The target was the ribonuclease VapC from Actinomycetota.

Target sequence: MIVVDASAAVHLALRDALPRLGPHDAVAPSLLWSETTSAIRHLAWRGDLEQELAERTVRALAEAPIRREPPSSLSLDALRVAARLGWVRTYDAEYLALAERLEVPLLTLDARLSRTARELVGLVPPDSI

Starting minibinder sequence: MDFSPEMLRMMANFAFARRAVAEVVARRHGTDVLSALSSVLADPEYREIIELLERGDKREFLRRLKELEARQ

Computed backbone of the complex, before any changes:
């Protein structure tokens, strides 16, 4: 079992590689789908991704083998993680809180989050996906 | 999560390069670009060209793209 963040999910989505998550029992906070949709919208708005492909990518994320954790189950844990780390925002803390609760590693391509996750929960090796 | 400017640039570069290669391939085969968008990821040569721009090697990307266009 692994936790997947938005950076990794968009990266895999843009490469048509989301199905590779199937064997890994991937899970994410419900925030994942809002963040990935926003990132895809930014690419489309800039002209870097055509609207039809943006819609296919969002649909692929909705259908991806990633289990959704309900948002109400993480709010307190995310607040506590953010406080512990001195973070103003709780968004990245939701991913860490979920990974910590489940005692599983995080898959992320974000360098800042990787550094923190390595110390707290461990990282998924990129070549294992 | 706020995506870093660097990460957004890498994602945008990948998407742009995929479309640019797909346009060349679609023109070569007389097919639509949407079909080519999927097929170019399956070809190791096309994928290598796309990844050049993703990792920021714009000069080599443009050289390889022009070379690919010239094969028509």
């Amino acid at each position: 079992m692994i936790v997947v963040d938005a950076s990794a999910a968009v990266h895999l989505a843009l490469r048509d590689a989301l199905p590779r998550l199937g064997p890994h029992d991937a899970v994410a906070p419900s925030l994942l789908w809002s963040e990935t949709t926003s990132a895809i919208r930014h690419l489309a708005w800039r002209g870097d991704l055509e609207q039809e492909l943006a819609e296919r990518t969002v649909r692929a994320l909705a259908e991806a083998p990633i289990r959704r954790e309900p948002p109400s189950s993480l709010s307190l844990d995310a607040l506590r993680v953010a406080a512990r780390l001195g973070w103003v925002r709780t968004y990245d803390a939701e991913y860490l809180a979920l990974a910590e609760r489940l005692e599983v590693p995080l898959l992320t391509l974000d360098a800042r989050l990787s550094r923190t996750a390595r110390e707290l929960v461990g990282l998924v090796p990129p070549d294992s996906i | 999560m706020d995506f870093s400017p660097e990460m957004l640039r890498m994602m945008a570069n990948f998407a742009f390069a995929r479309r640019a290669v797909a346009e060349v391939v679609a023109r070569r085969h007389g097919t639509d670009v949407l079909s080519a968008l999927s097929s170019v990821l399956a070809d190791p040569e096309y994928r290598e060209i796309i990844e050049l721009l993703e990792r920021g090697d714009k000069r080599e990307f443009l050289r390889r793209l022009k070379e690919l266009e010239a094969r028509q």

Every structure and binding effect described here was predicted by computation, not measured.

## Mutant 1: F14V, E54K

With F14V and E54K, the binder was predicted to bind far more weakly than the starting design, which remained the baseline, or best design so far. Binder F14 had rested against target L14 and R15, and binder E54 had formed a salt bridge with that arginine. The mutant could not be placed reliably. Shrinking the ring while reversing the charge plausibly weakened the same patch twice.

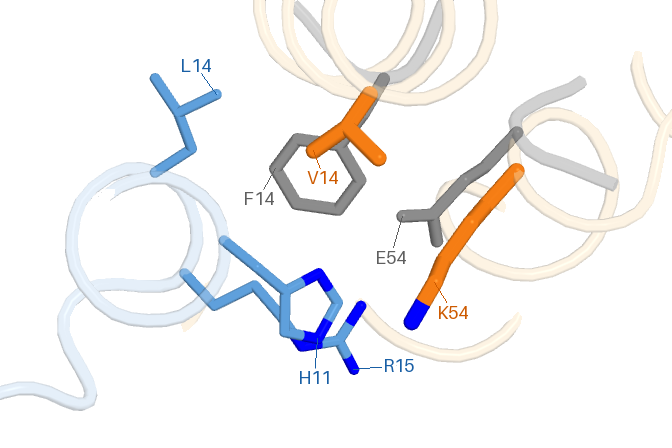
F14V and E54K near target H11, L14 and R15, with old side chains in gray, new ones in orange and target residues in blue. Only one of the repeated predictions is pictured each time, with dashes for its possible hydrogen bonds; only those that persist from model to model count as bonds in the text.

## Mutant 2: M7T, F14Y

M7T with F14Y performed about as well as the baseline in silico and was not kept. Binder M7 had packed against target S7, L109 and D110, whereas threonine hydrogen-bonded to D110, as did the backbone of binder S4. Tyrosine preserved the contacts with target L14 and R15. The polar gains may have roughly offset the lost packing.

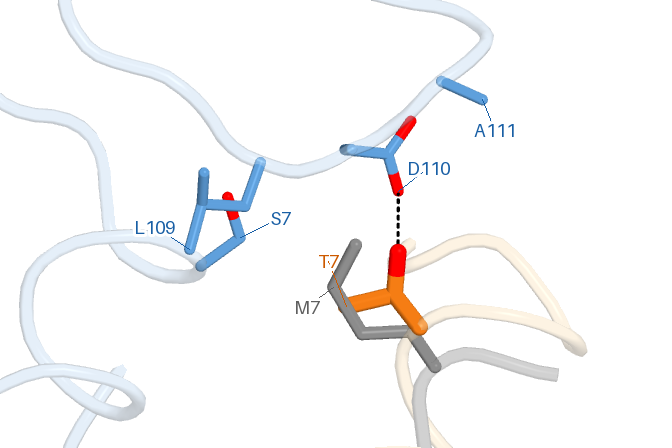
M7T beside target S7, L109 and D110.

## Mutant 3: M1H, L41D

The M1H, L41D mutant underperformed in silico. Binder M1 had touched target D5 and D92 and made a backbone hydrogen bond to E35, while binder L41 lay against target R15 and D16. No dependable complex emerged. An aspartate near target D16 could have been repelled, although the histidine may also have contributed.

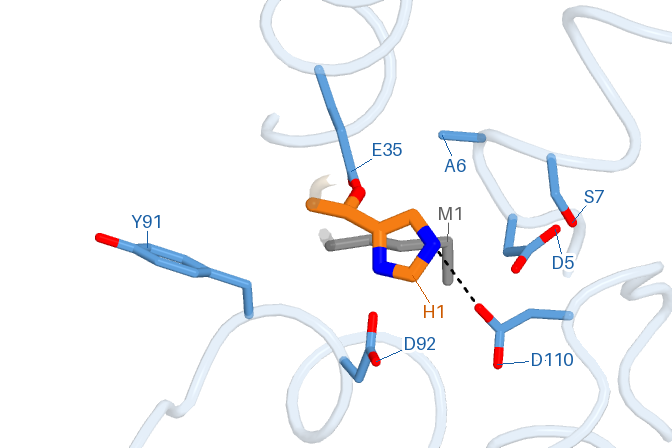
M1H among target D5, E35 and D92.

## Mutant 4: L8G, F14E, R18A

Combining L8G, F14E and R18A gave much weaker predicted binding, with no trustworthy placement. Binder R18 had hydrogen-bonded to the backbone of target L14 and paired with target D16, neither of which an alanine side chain can do. Glutamate replaced the ring beside target L14 with a charge. Binder L8 had only grazed target L43, but glycine there may have loosened the first helix.

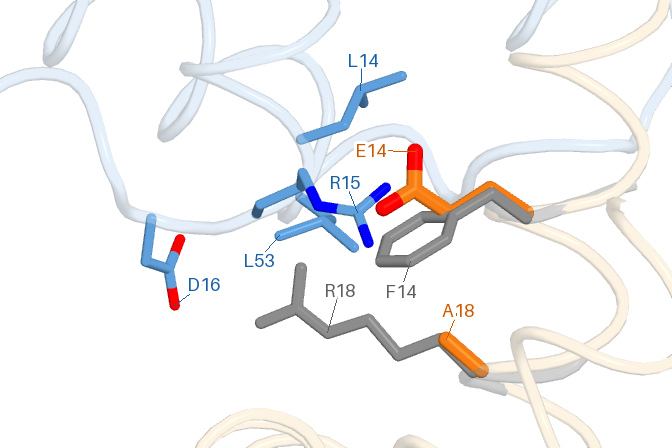
F14E and R18A, laid onto the baseline pose, near target L14, R15 and D16.

## Mutant 5: M11F, A12G, F14D

M11F, A12G and F14D together underperformed heavily in silico, and the bound arrangement was uncertain. Binder M11 had nestled among target V10, L14 and L43, with binder A12 against target D48. A rigid ring may have fitted that hydrophobic patch poorly, and glycine favors helices less than alanine. This mutant also lost the ring at binder position 14, as mutants 1 and 4 had.

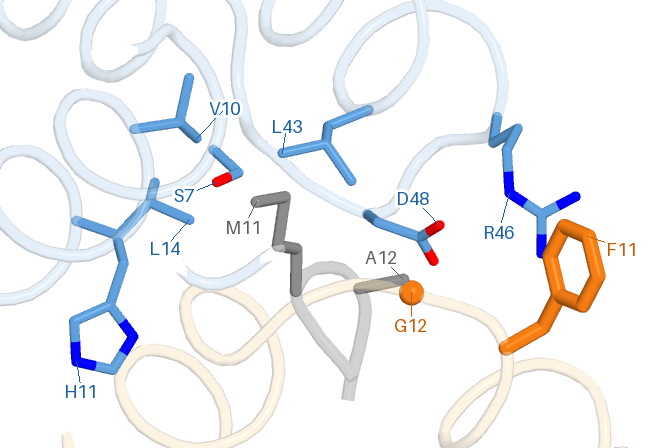
M11F and A12G, laid onto the baseline pose, near target V10, L14, L43 and D48.

## Mutant 6: M7T, L8Y, L37Y

The mutant carrying M7T, L8Y and L37Y was predicted to bind far more tightly and became the baseline. Binder T7 and S4 hydrogen-bonded to target D110, and the backbone of binder F3 bonded to target R112, although binder M1 lost its original contacts.

Both leucines had scarcely reached the target. Now binder Y8 packed against target A39 and H42, and binder Y37, on the second helix, against target L53. Since M7T had brought no gain alongside F14Y, the longer reach of these tyrosines was a likely explanation, though neither was tested alone.

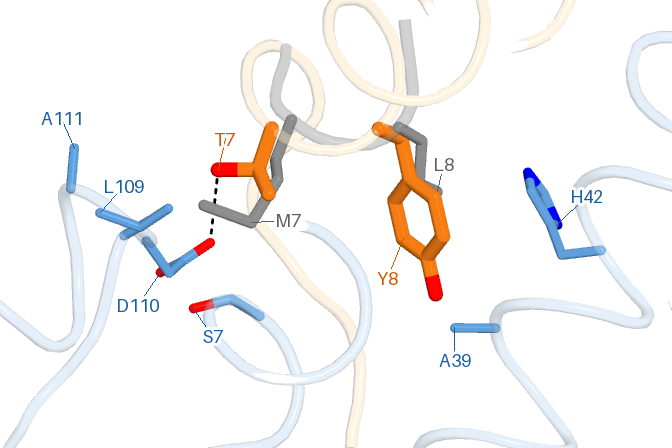
M7T and L8Y with target S7, A39, H42 and D110.

## Mutant 7: T31D, Y37L

T31D with the reversion Y37L underperformed the new baseline in silico. Binder position 31, in a loop, made no lasting target contact as either residue. At position 37, the tyrosine's packing against target L53 dwindled to a glancing touch. This supported a role for the larger ring, without excluding an indirect cost from the aspartate.

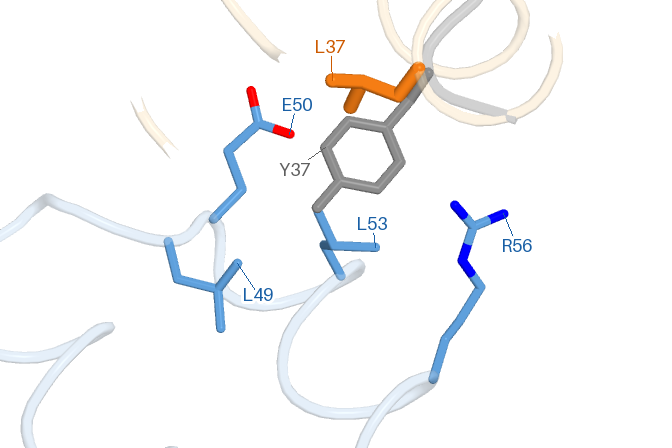
Y37L near target L49, L53 and R56.

## Mutant 8: F3Y, Y8S, R18E

Predicted binding was far weaker after F3Y, Y8S and R18E, and the binder had no reliable position. Binder F3 had lain against target A6, S7 and A39, and binder Y8 against A39 and H42. Serine was probably too short to replace the latter ring, while reversing the charge of binder R18 would have set an acid against its former partner, target D16.

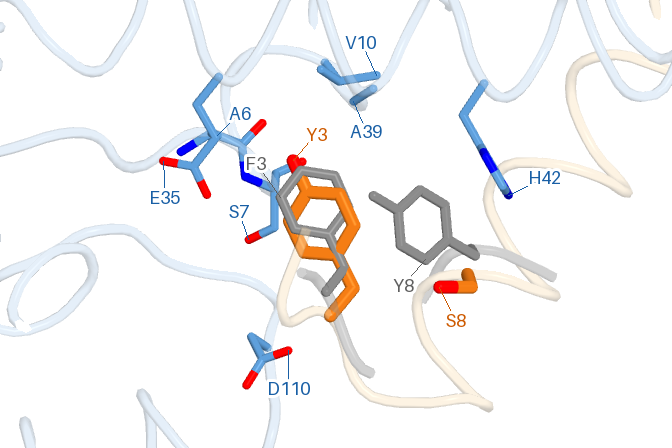
F3Y and Y8S with target A6, S7, A39 and H42.

## Mutant 9: D2E, A12M, S38V

The D2E, A12M, S38V mutant was predicted to bind more weakly. Binder position 2 stayed marginal, and methionine at 12 added target L43 and R46 to the existing D48 contact. However, valine could not reproduce the hydrogen bond from binder S38 to target R56, and binder F3 lost its backbone bond to target R112. The extra packing apparently did not compensate.

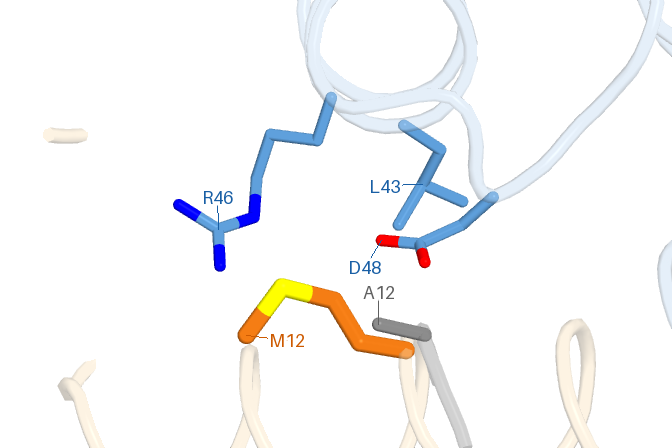
A12M beside target L43, R46 and D48.

## Mutant 10: R19S, V33L

R19S and V33L together outperformed the baseline in silico, and both were carried forward. Binder position 19 exchanged a salt bridge with target E50 for a hydrogen bond to the backbone of target D48. Leucine at 33 reached target E50 and L53, where valine had made no steady contact. Binder A15, F16 and L34 also gained packing while Y8 and M11 lost some, suggesting a small shift in how the helices sat.

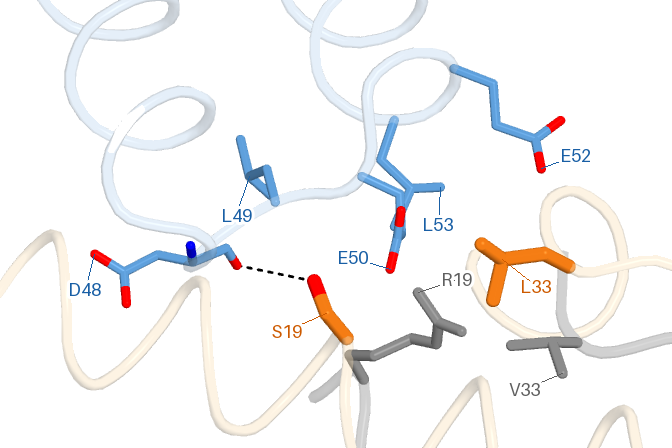
R19S and V33L near target D48, E50 and L53.

## Mutant 11: M1V, F3Y, S38D

Introducing M1V, F3Y and S38D weakened predicted binding. Binder position 1 moved from target A39 and H42 to E35, while the ring at 3 kept its neighbors. At binder position 38, a salt bridge replaced the hydrogen bond to target R56. These contacts did not readily explain the decline.

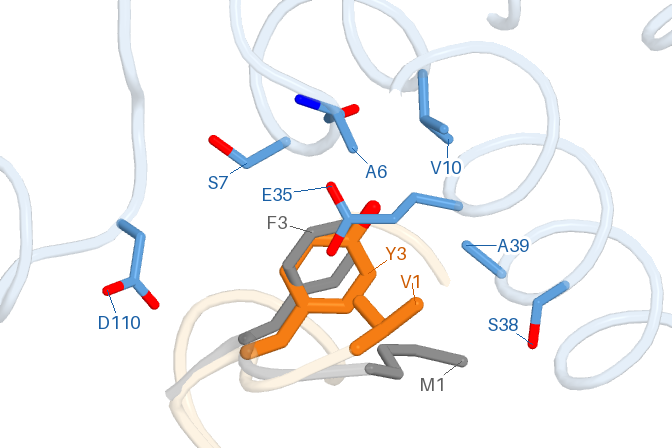
M1V and F3Y with target A6, S7, E35 and A39.

## Mutant 12: Y8V, E23A, Y37G

The combination of Y8V, E23A and Y37G underperformed by a wide margin in silico. Alanine removed a like-charge pairing with target E50, but valine at 8 only brushed target H42, and glycine at 37 gave up the packing against target L53 and R56. Binder S19 also lost its hydrogen bond. Removing both rings probably outweighed any electrostatic relief.

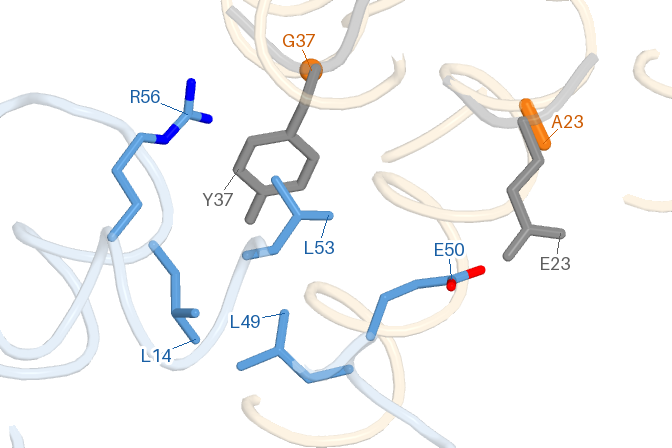
E23A and Y37G near target E50, L53 and R56.

## Mutant 13: A15N, F16W, L34I

With A15N, F16W and L34I, the binder was expected to bind much more weakly. Binder A15 had fitted against target L14 and L49, whereas asparagine bonded to the backbone of target D48. Tryptophan lost the D48 contact made by binder F16, and isoleucine at 34 kept target E52 but traded R56 for L53. Binder S19 and L33 lost their contacts too, so added bulk on the first helix may have displaced this region.

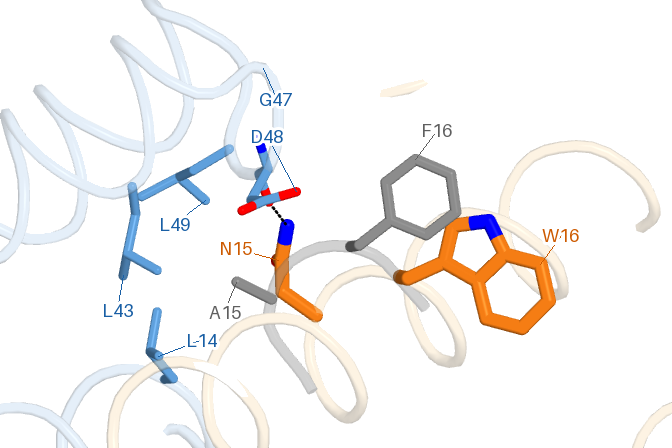
A15N and F16W beside target L14, D48 and L49.

## Mutant 14: T7K, R18K

T7K with R18K greatly underperformed in silico. Lysine at binder position 18 retained the arginine's bonds to target L14 and D16. Lysine at 7, despite its complementary charge, lost the hydrogen bond to target D110 and lay against L109 instead, and binder S4 lost a bond to D110 as well. Disruption of this small polar network seemed the likelier cause, though R18K was not cleared.

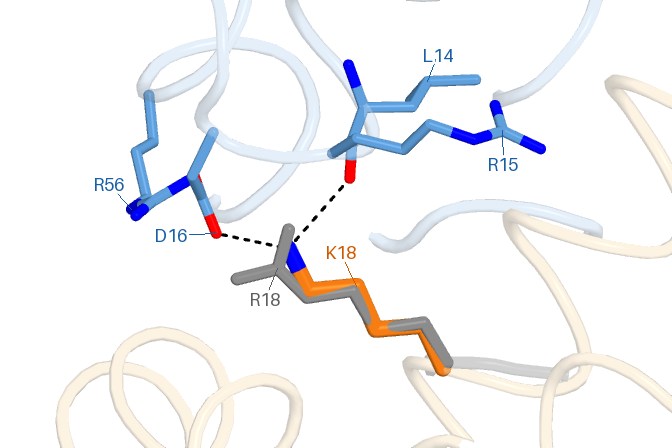
R18K with target L14, R15, D16 and R56.

## Mutant 15: L33V, L41F

The reversion L33V, paired with L41F, led to far weaker predicted binding. Phenylalanine at 41 touched target R15 as leucine had, but valine at 33 no longer reached target E50 and L53. Binder F16 and S19 also let go of target D48. The pattern suggested that leucine's extra length helped seat this part of the binder, although phenylalanine may have carried its own cost.

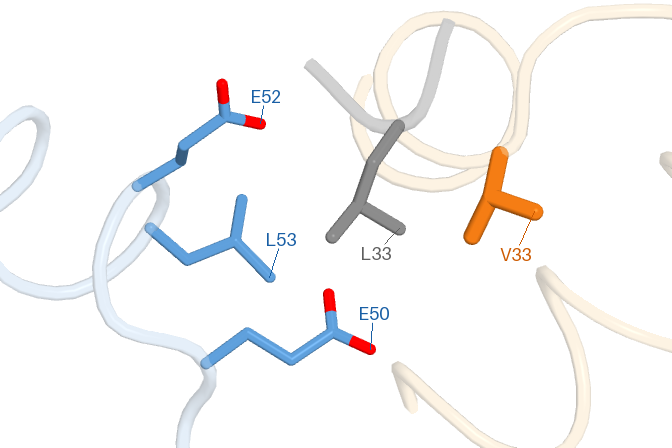
L33V near target E50, E52 and L53.

## Mutant 16: T7E, Y8E

The T7E, Y8E mutant underperformed severely in silico. Glutamate at 7 put a negative charge beside target D110 in place of a hydrogen bond, and binder S4 lost its bonds to that residue. Glutamate at 8 only skimmed target H42 and R46, where tyrosine had packed against the histidine. Repulsion and lost packing probably acted together.

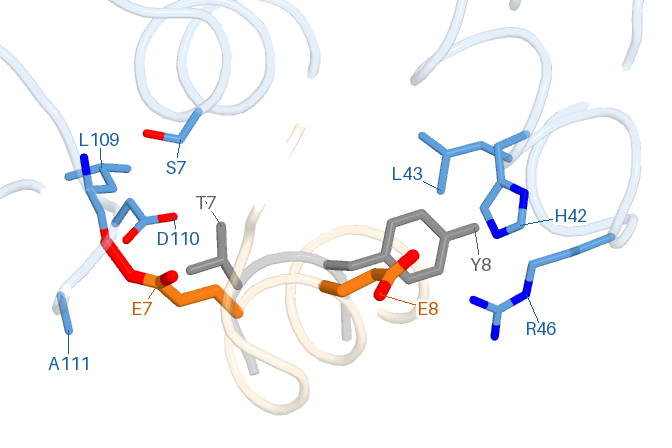
T7E and Y8E with target H42, R46 and D110.

## Mutant 17: S19R, E23K

S19R and E23K left predicted binding essentially unchanged and were not adopted. Both new side chains formed salt bridges with target E50, replacing the serine's bond to the backbone of target D48 and the glutamate's unfavorable proximity to E50. Exposed salt bridges often yield little because water already solvates their charges well, which may have applied here.

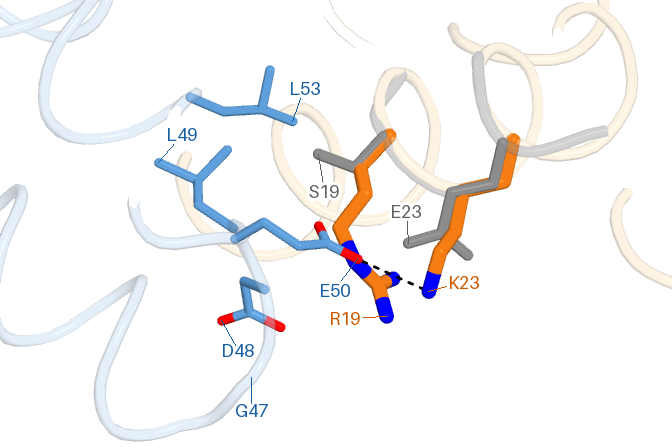
S19R and E23K near target D48, E50 and L53.

## Mutant 18: M1G, F14Y

M1G with F14Y was predicted to bind more tightly, and this mutant became the baseline. Binder M1 had leaned on target A39 and H42, whereas glycine made a backbone hydrogen bond to target E35. Tyrosine kept the contacts with target L14 and R15, and binder L41 regained target D16. Because F14Y had brought no gain alongside M7T, trimming the terminal side chain may have mattered more, but neither mutation was isolated.

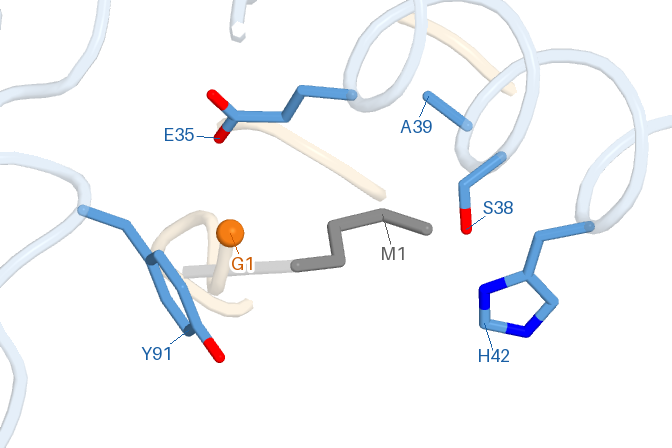
M1G beside target E35, A39 and H42.

## What the predictions favored

Mutant 18 was the best design overall and far outperformed the starting design in silico. It carried M1G, M7T, L8Y, F14Y, R19S, V33L and L37Y.

Final sequence: GDFSPETYRMMANYAFARSAVAEVVARRHGTDLLSAYSSVLADPEYREIIELLERGDKREFLRRLKELEARQ

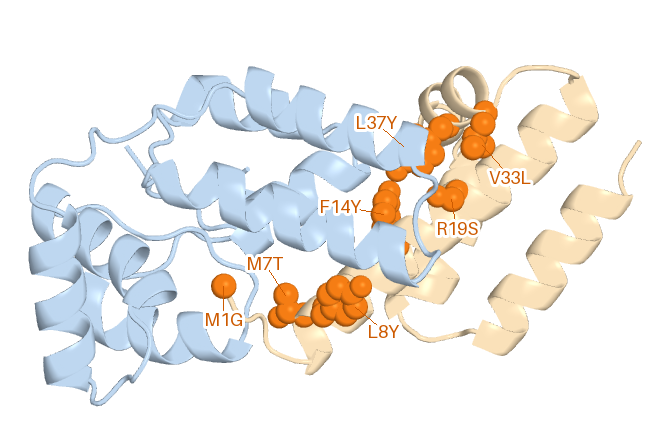
The final complex, with the target in pale blue, the binder in pale orange and side chains that differ from the start as orange spheres.

Every mutant combined mutations, so the preferences at single positions remained inferences. Near the binder's N-terminus, the predictions favored small hydroxyl-bearing residues, S4 and T7, bonded to target D110. They also favored F3 against target A6, S7 and A39, and possibly glycine at position 1. Tyrosine suited binder position 8, where it finally packed against target H42, L43 and R46 and hydrogen-bonded to R46 and the H42 backbone.

Further along the first helix, the favored design had flexible M11 against target V10, an aromatic ring at 14 against target L14 and R15, a small residue at 15, and R18 paired with target D16. On the second helix, binder L33 and Y37 were long enough to cover target L53, S38 hydrogen-bonded to target R56, and L41 lay against target R15 and D16. Binder E54 supplied a salt bridge to target R15 from the third helix.

The predictions disfavored mutants that shortened the side chains at binder positions 8, 14, 33 or 37, placed a long charged residue at 7, removed the positive charge at 18, or added bulk at 15 and 16. Mutants with extra salt bridges to target E50 or R56 showed no net gain, so the computed preference was for side chains sized to reach the target's nonpolar surfaces while preserving the hydrogen bonds around them.